The target was a cyclase from Actinomycetota, possibly a single domain of it: MTDHASQRVLIEASPEECFQTVIDVESYPDWIDDIKEAKIVAFDDDGRAGDAIFRSAAMGRSSTYTLRYSYGSNPLRVAWRLLEGDIMRRMDGEYEFSEVEGQPGVSQVHYHLEVDLLVRLPSFVKRRVEAKIVHSAVEDLKSRIESASRSSEGSESQPPLMT

The starting nanobody, numbered sequentially along its chain: EVQLQASGGGLVQPGGSLRLSCAASGITLSLYVVSWYRQAPGKQREVVATILPGGEAFYQDSVEGRFTISRDMAKNTVYLQMNSLKPEDTAVYFCNAQTADRDYREYWGQGTQVTVSS

The predicted pose of the binder on its target:
């Protein structure tokens, strides 16, 4: 039984812009609905997050977990492993960022996630939860980056209308 | 001390509806992962619907669109509304509650018979 989820999305920003957004871990509560707090508790030698603690609203309850990050540069890559979680045994994943041939300023972002919960869930529930998490993660990232890119590019500054 | 009491089964014609109830004492159901399982004669018990503590619901493919799991927190009760019933839905239905944390506990209710026949 192979249990992992992945998604690819095109984002109108460079791989470096996508990477910088993902490594800004303490900003996650600003744009990821389920994450309520994010705190870097150790930095690596380059000043990036080494370990970070998150509090999220998962499965209708507050859940706290700690991730250890690692980074790659060709291709640009952000990976993490679960160190500790109150309802998770595994939450390992990665983003990989690459240019789209012939389309400067557009990136292909590939997201992988492996989740293993301490709570026993029926397999169909687990599969659907995993797919939802992955889909939401890439859609939220795309929305965040493309809003910021509009401001940086000096193009149309009108954000999506909200009520 | 913990009790889950499933009720609401019965005999119904194809296309009909039933609502199952799972009332709990000794625990607060809204803090649990609550599932309805069913077991047909000669078959293994299978999950048909699950509701998480946050209220999100999931359904097995064969019942999606026909069954709805819901809850009433004031009555400490979880329901399974079963519409468009088919003969293949004939089974004993069980409710199950399990903890949503690392201190795993699991409770089962008694079964309630659902029979769909013409």
């Amino acid at each position: 039984m192979t249990d992992h989820a992945s998604q690819r999305v095109l984002i109108e920003a460079s791989p470096e812009e996508c990477f910088q957004t993902v490594i800004d871990v303490e900003s996650y509560p600003d744009w990821i609905d389920d994450i309520k707090e994010a705190k870097i508790v150790a930095f690596d030698d380059d000043g990036r997050a080494g370990d970070a603690i998150f509090r999220s609203a998962a499965m209708g309850r507050s859940s706290t977990y700690t991730l250890r990050y690692s980074y790659g540069s060709n291709p640009l890559r952000v990976a993490w492993r679960l160190l500790e979680g109150d309802i998770m045994r595994r939450m390992d994943g990665e983003y990989e960022f690459s240019e789209v041939e012939g389309q400067p300023g557009v990136s292909q972002v590939h997201y992988h996630l492996e989740v293993d919960l301490l709570v026993r869930l029926p397999s169909f529930v687990k599969r659907r939860v995993e797919a939802k998490i992955v889909h939401s993660a890439v859609e939220d990232l795309k929305s965040r980056i493309e809003s910021a890119s509009r401001s940086s590019e000096g193009s149309e500054s009108q954000p999506p209308l909200m009520t | 001390e913990v009790q889950l009491q499933a009720s609401g089964g019965g005999l119904v014609q194809p296309g009909g509806s039933l609502r199952l109830s799972c009332a709990a004492s000794g625990i607060t159901l809204s803090l649990y992962v609550v599932s309805w399982y069913r077991q047909a004669p000669g078959k293994q018990r299978e999950v048909v619907a699950t509701i998480l503590p946050g209220g999100e619901a999931f359904y097995q493919d064969s019942v999606e669109g026909r069954f709805t799991i819901s809850r009433d927190m004031a009555k400490n009760t979880v329901y399974l509304q079963m519409n468009s019933l088919k003969p293949e839905d004939t089974a004993v239905y069980f409710c199950n509650a399990q903890t949503a944390d690392r201190d795993y506990r699991e409770y089962w209710g008694q079964g309630t018979q659902v029979t769909v026949s013409s």

All structures and binding outcomes here were predicted from computer models of the interface, not measured.

## Round 1: P53R

P53R replaced a CDR2 proline that rested against the target's Met59. The variant gave a predicted loss of affinity and could not be placed reliably on the target. Arginine may have been repelled by the target's nearby Arg61, or the loop may have needed proline's rigidity.

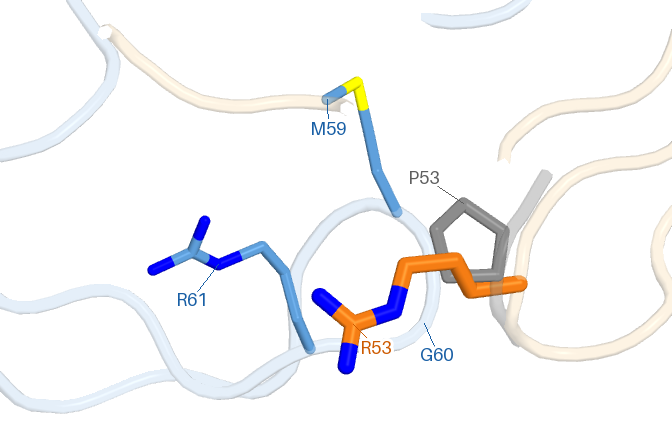
P53R beside target Met59, Gly60 and Arg61, with the old side chain gray, the new one orange and the target's residues blue. These views use one predicted model apiece and draw its polar contacts as dashes; the text follows the consensus of the predictions, so the two can differ.

## Round 2: L52F and F58Y

In CDR2, Leu52 touched the target's Met59, while Phe58 lay against its helical residues Phe124, Val125, Arg128 and Val129. With the parent sequence as the baseline, L52F and F58Y lowered predicted affinity. No dependable binding mode emerged. Either extra bulk at 52 or a hydroxyl on a largely nonpolar patch could have been responsible.

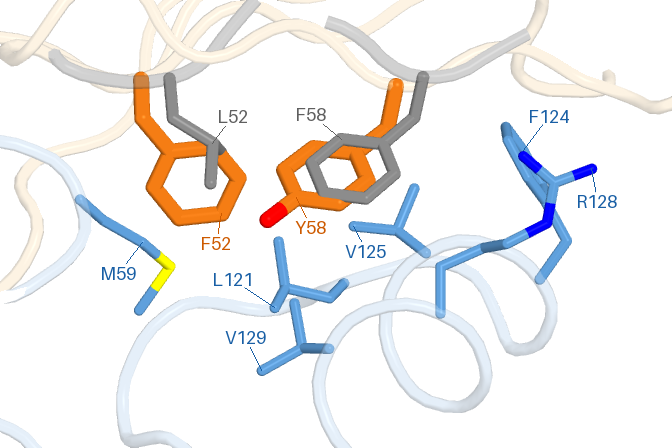
L52F and F58Y with target Met59, Phe124, Val125, Arg128 and Val129.

## Round 3: S35K

S35K replaced a CDR1 serine that only grazed the target's Pro122. The variant underperformed the parent sequence in predicted binding, and its placement was uncertain. A long, charged side chain probably fitted poorly into this nonpolar spot.

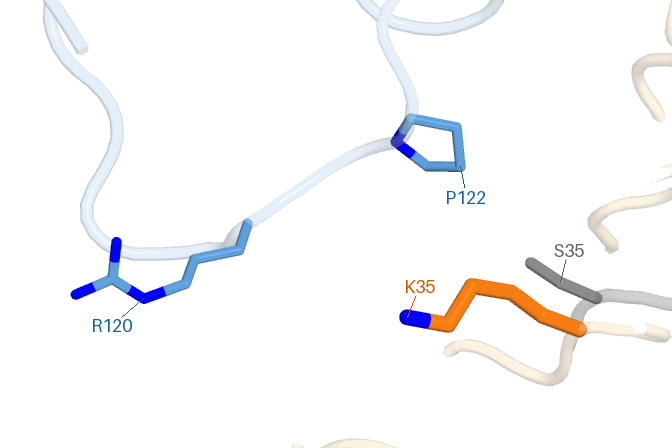
S35K near target Arg120 and Pro122.

## Round 4: A100K and Y104E

In CDR3, Ala100 formed a backbone hydrogen bond to the target's Arg61, and Tyr104 lay against its Arg120. A100K with Y104E appeared to leave predicted affinity far lower, with no trustworthy model of the complex. Lysine may have repelled Arg61, while glutamate gave up an aromatic surface, but the effects could not be separated.

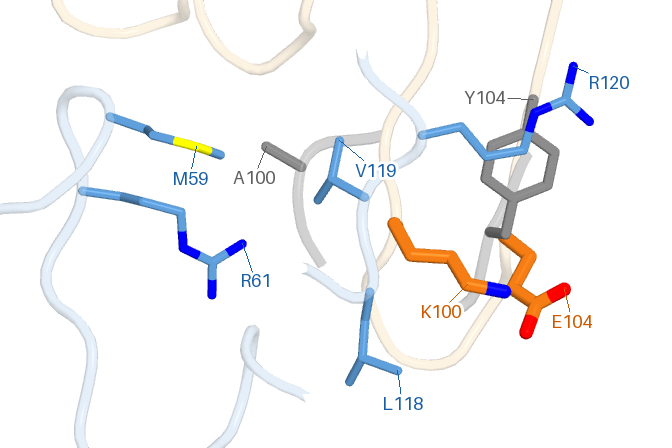
A100K and Y104E, laid onto the earlier design's pose, with target Arg61, Val119 and Arg120.

## Round 5: V33G

V33G removed a CDR1 side chain that contacted the target's Leu121. Set against the parent sequence, the variant's predicted binding was inferior. Its position on the target was unresolved, but losing a hydrophobic contact and loosening the backbone were both plausible costs.

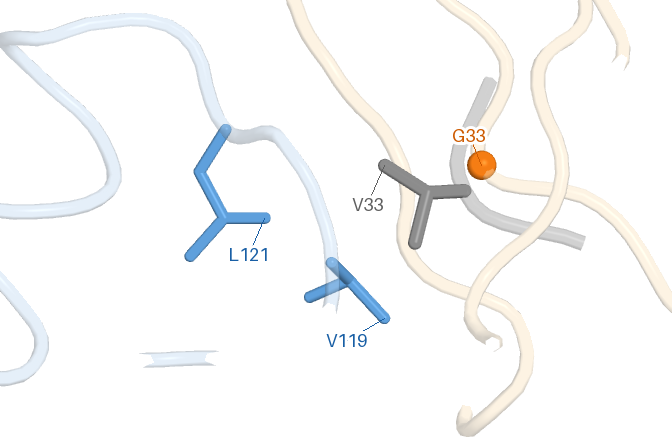
V33G near target Val119 and Leu121.

## Round 6: L52W and F58L

L52W enlarged the binder residue touching the target's Met59, and F58L removed the ring lying on the target helix from Phe124 to Val129. The result was a large predicted loss of affinity, without a reliable binding mode. Tryptophan may have crowded the site, and leucine may have covered the helix less fully.

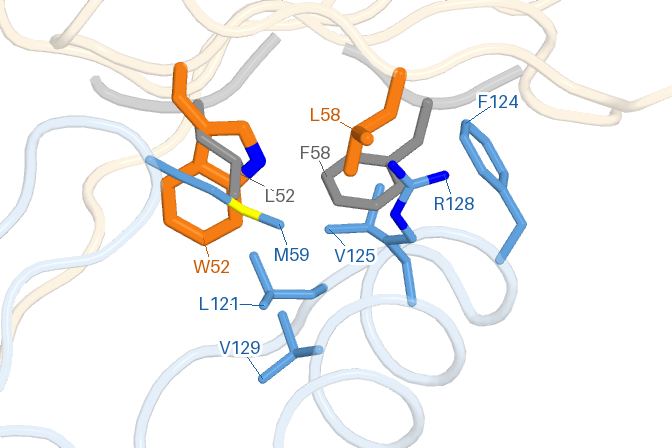
L52W and F58L with target Met59, Phe124, Val125, Arg128 and Val129.

## Round 7: G54F and Y104R

The binder's Gly54, in CDR2, lightly brushed the target's Met59 and Gly60, and Tyr104 rested on its Arg120. Relative to the parent sequence, G54F and Y104R sharply lowered predicted affinity. The complex could not be modelled with confidence. Placing arginine against Arg120 was a likely liability, although the ring at 54 may also have clashed.

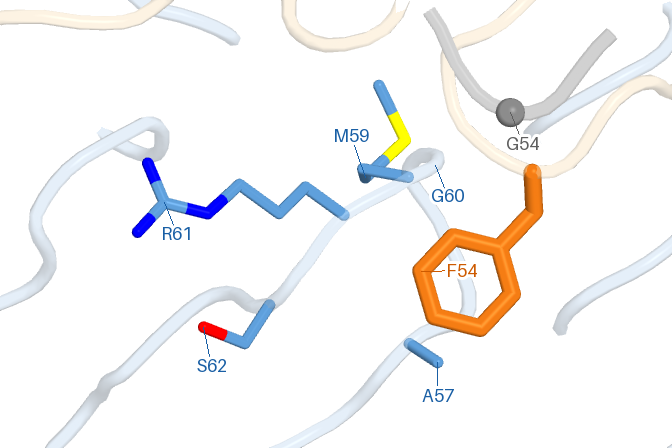
G54F beside the target loop from Ala57 to Ser62.

## Round 8: Y59H

Y59H replaced a CDR2 tyrosine whose backbone hydrogen-bonded to the target's Arg128. The variant outperformed the parent sequence in predicted binding and was carried forward. His59 kept the backbone bond, and the binder's Gln60 gained a contact with the target's Phe124. The benefit may therefore have come indirectly, through a small shift in the neighbouring chain.

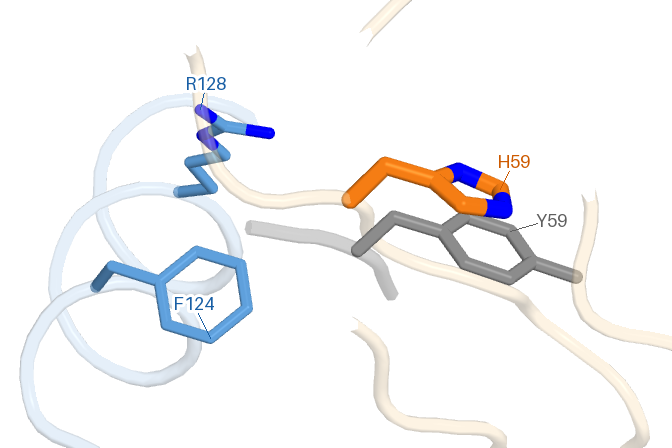
Y59H with target Phe124 and Arg128.

## Round 9: P53R and Y104F

On the His59 background, P53R replaced the proline touching the target's Met59, and Y104F removed the hydroxyl from the ring against its Arg120. The pair seemed to leave predicted affinity lower. Phe104 kept its contact, whereas Arg53 pressed against the target's positively charged Arg61. Repulsion was the likeliest explanation, consistent with P53R alone in round 1.

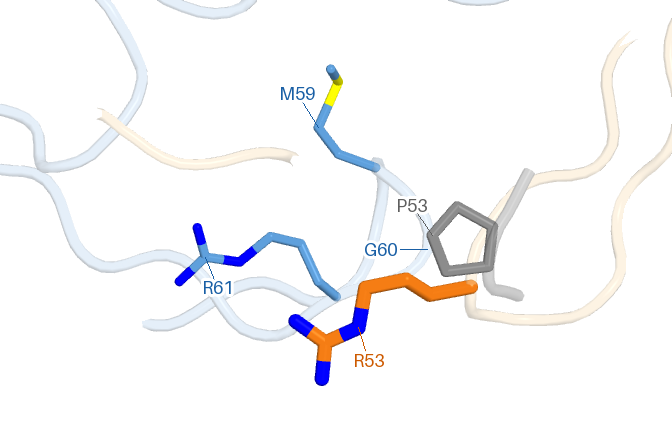
P53R beside target Met59, Gly60 and Arg61.

## Round 10: G54L and A100F

G54L and A100F enlarged residues that scarcely reached the target in the current parent: Gly54 near its Met59 and Gly60, and Ala100 near its Met59, Arg61 and Val119. Predicted binding proved superior, and both replacements entered the parent sequence.

Leu54 nestled against the target's Ala57, Gly60 and Arg61, with a backbone-to-backbone hydrogen bond to Gly60. Phe100 lay against Arg61, Val119 and Leu121 and made a backbone hydrogen bond to Arg61. The binder's Leu52 and Pro53 left Met59, and Leu52 settled on Gly60 and Val125. Filling loosely occupied space with nonpolar side chains probably helped, though this round could not apportion the credit.

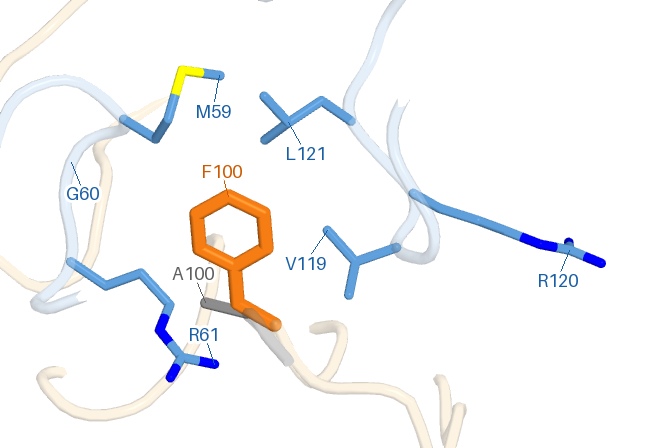
A100F with target Met59, Arg61, Val119 and Leu121.

## Round 11: F100I and Y104F

F100I replaced the ring contacting the target's Arg61, Val119 and Leu121, while Y104F altered the one on its Arg120. The variant showed a large predicted loss of affinity.

Phe104 stayed on Arg120. Ile100 touched Met59, Arg61 and Val119 but lost Leu121 and the backbone bond to Arg61. The binder's Asp101 gained a salt bridge to Arg61, yet Leu52 lost Gly60 and Val125, and Leu54 lost its bond to Gly60. The shorter, β-branched isoleucine may have unseated the interface, although a cost from Y104F was not excluded.

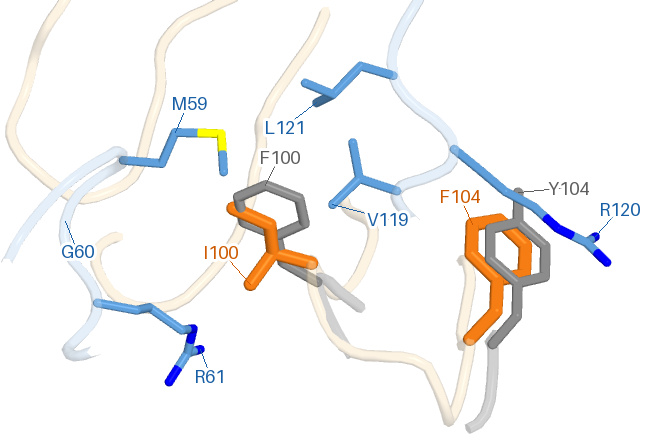
F100I and Y104F with target Met59, Arg61, Val119, Arg120 and Leu121.

## Round 12: L52Y

L52Y replaced the leucine now lying on the target's Gly60 and Val125. Compared with the parent sequence, it greatly lowered predicted affinity, and no convincing complex formed. This single replacement suggested that the space was too tight for a ring, in keeping with the paired phenylalanine and tryptophan variants.

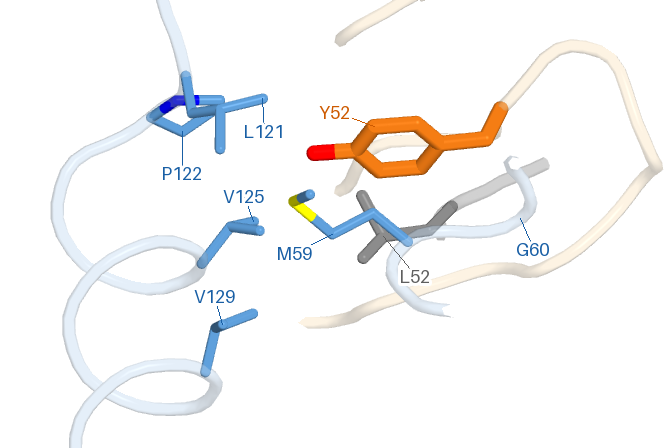
L52Y with target Met59, Gly60, Leu121 and Val125.

## Round 13: S35A and L52P

The binder's Ser35 skimmed the target's Pro122, and Leu52 contacted its Gly60 and Val125. S35A with L52P fell far short of the parent sequence in predicted binding, and the binder's placement was unclear. Proline was the stronger suspect, since it shortened the side chain and could have distorted CDR2, but S35A was never tested alone.

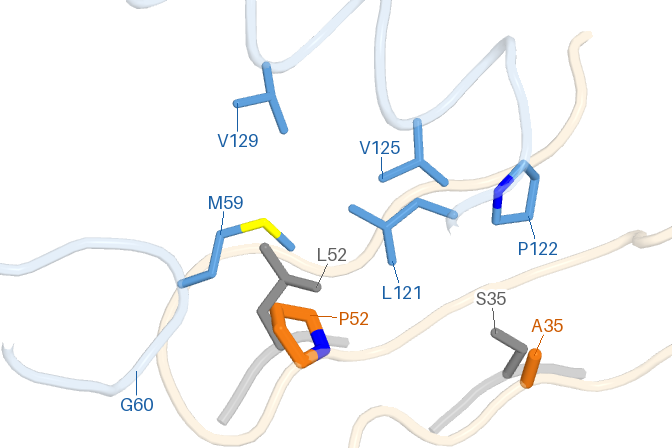
S35A and L52P with target Gly60, Pro122 and Val125.

## Round 14: F100M

F100M replaced the binder's ring against the target's Arg61, Val119 and Leu121. It appeared to leave predicted affinity about where it was, and Phe100 was retained. Methionine kept those contacts and the backbone bond to Arg61, and also touched the target's Met59. Nonpolar reach thus seemed to matter more than aromaticity.

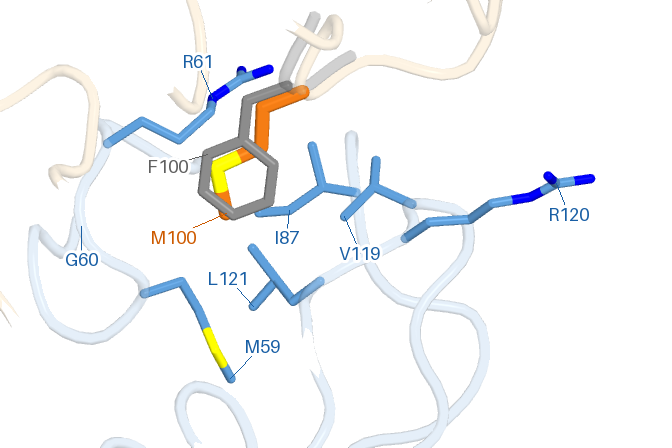
F100M with target Met59, Arg61, Val119 and Leu121.

## Round 15: E56D and R102K

E56D shortened a CDR2 glutamate that formed a salt bridge with the target's Lys132, and R102K replaced a CDR3 arginine touching its Leu118. Predicted binding was essentially indistinguishable from that of the parent sequence, which stayed unchanged. Lys102 kept the Leu118 contact, while Asp56 only grazed Gly60 and Lys132. The salt bridge probably contributed little, unless the replacements offset each other.

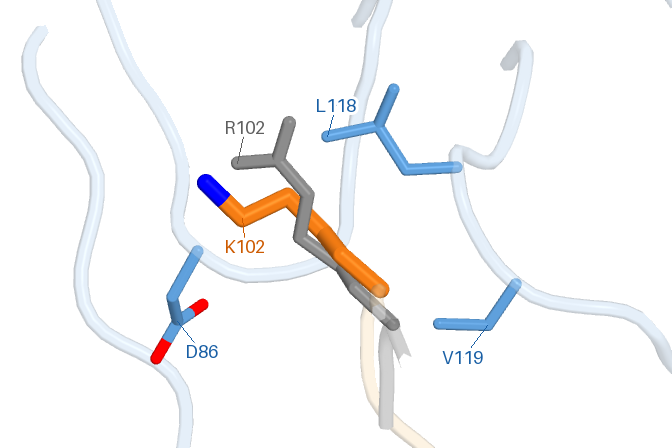
R102K near target Asp86, Leu118 and Val119.

## Round 16: L54N

L54N put a polar side chain where the binder's leucine met the target's Ala57, Gly60 and Arg61. It brought a predicted loss of affinity. Asn54 touched only Met59 and Gly60, without the backbone bond. The binder's Leu52 slipped from Gly60 and Val125 back to Met59, and its Glu64 lost a salt bridge to the target's Arg128. Leucine therefore seemed to help seat CDR2 as a whole.

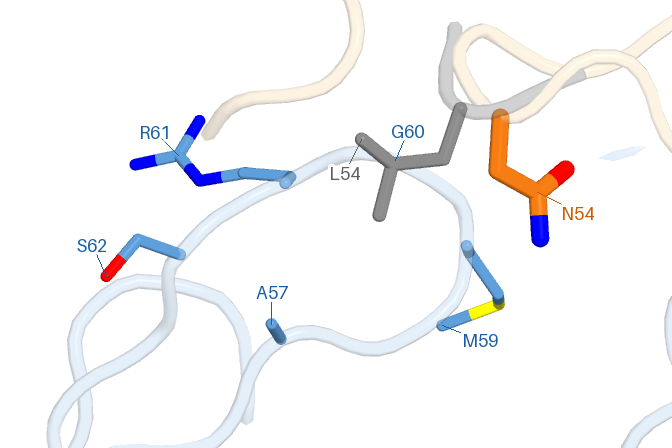
L54N beside target Ala57, Met59, Gly60 and Arg61.

## Round 17: L54I and F100E

L54I changed the branching of the binder residue on the target's Ala57, Gly60 and Arg61, and F100E put an acid in place of the ring on its Arg61, Val119 and Leu121. Against the parent sequence, the pair lowered predicted affinity by a wide margin.

Ile54 reached only Met59 and Gly60 and lacked the backbone bond, while the binder's Leu52 again lost Gly60 and Val125. Glu100 touched only Val119 and made no salt bridge with Arg61. Both sites probably suffered from poorer nonpolar packing.

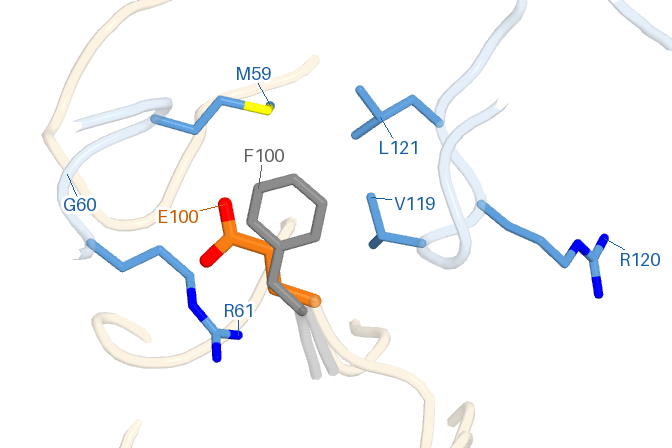
F100E with target Met59, Arg61, Val119 and Leu121.

## What the predictions favored

The best design carried Y59H, G54L and A100F. Its predicted binding was far better than that of the starting nanobody, with a moderately confident interface: EVQLQASGGGLVQPGGSLRLSCAASGITLSLYVVSWYRQAPGKQREVVATILPLGEAFHQDSVEGRFTISRDMAKNTVYLQMNSLKPEDTAVYFCNAQTFDRDYREYWGQGTQVTVSS

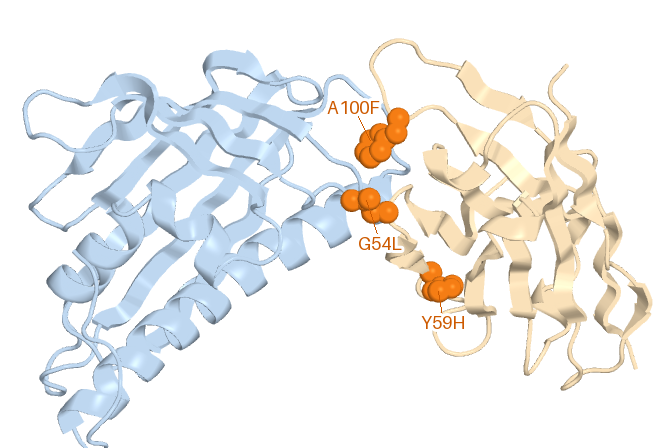
The whole final complex, with the target pale blue, the binder pale orange and the side chains that differ from the start as orange spheres.

The predictions favored nonpolar packing against the target's loops at Ala57–Arg61 and Leu118–Pro122 and its helix from Phe124. On the binder, that meant leucine at 54, phenylalanine or methionine at 100, leucine at 52 and valine at 33. Phe58 covered the helix and Tyr104 lay on Arg120, although neither was replaced alone. Histidine was preferred to tyrosine at 59, and the binder's Asp61 and Glu64 supplied acidic partners for the target's Arg128. Positions 56 and 102 appeared tolerant of conservative replacements.

The models disfavored arginine at 53, lysine at 35, glycine at 33, asparagine at 54 and a ring at 52. Paired replacements also counselled against proline at 52, isoleucine at 54 or 100, phenylalanine at 54, and either charge at 100 or 104. Near the target's Arg61 and Arg120, well-fitting uncharged side chains were the better predicted choice.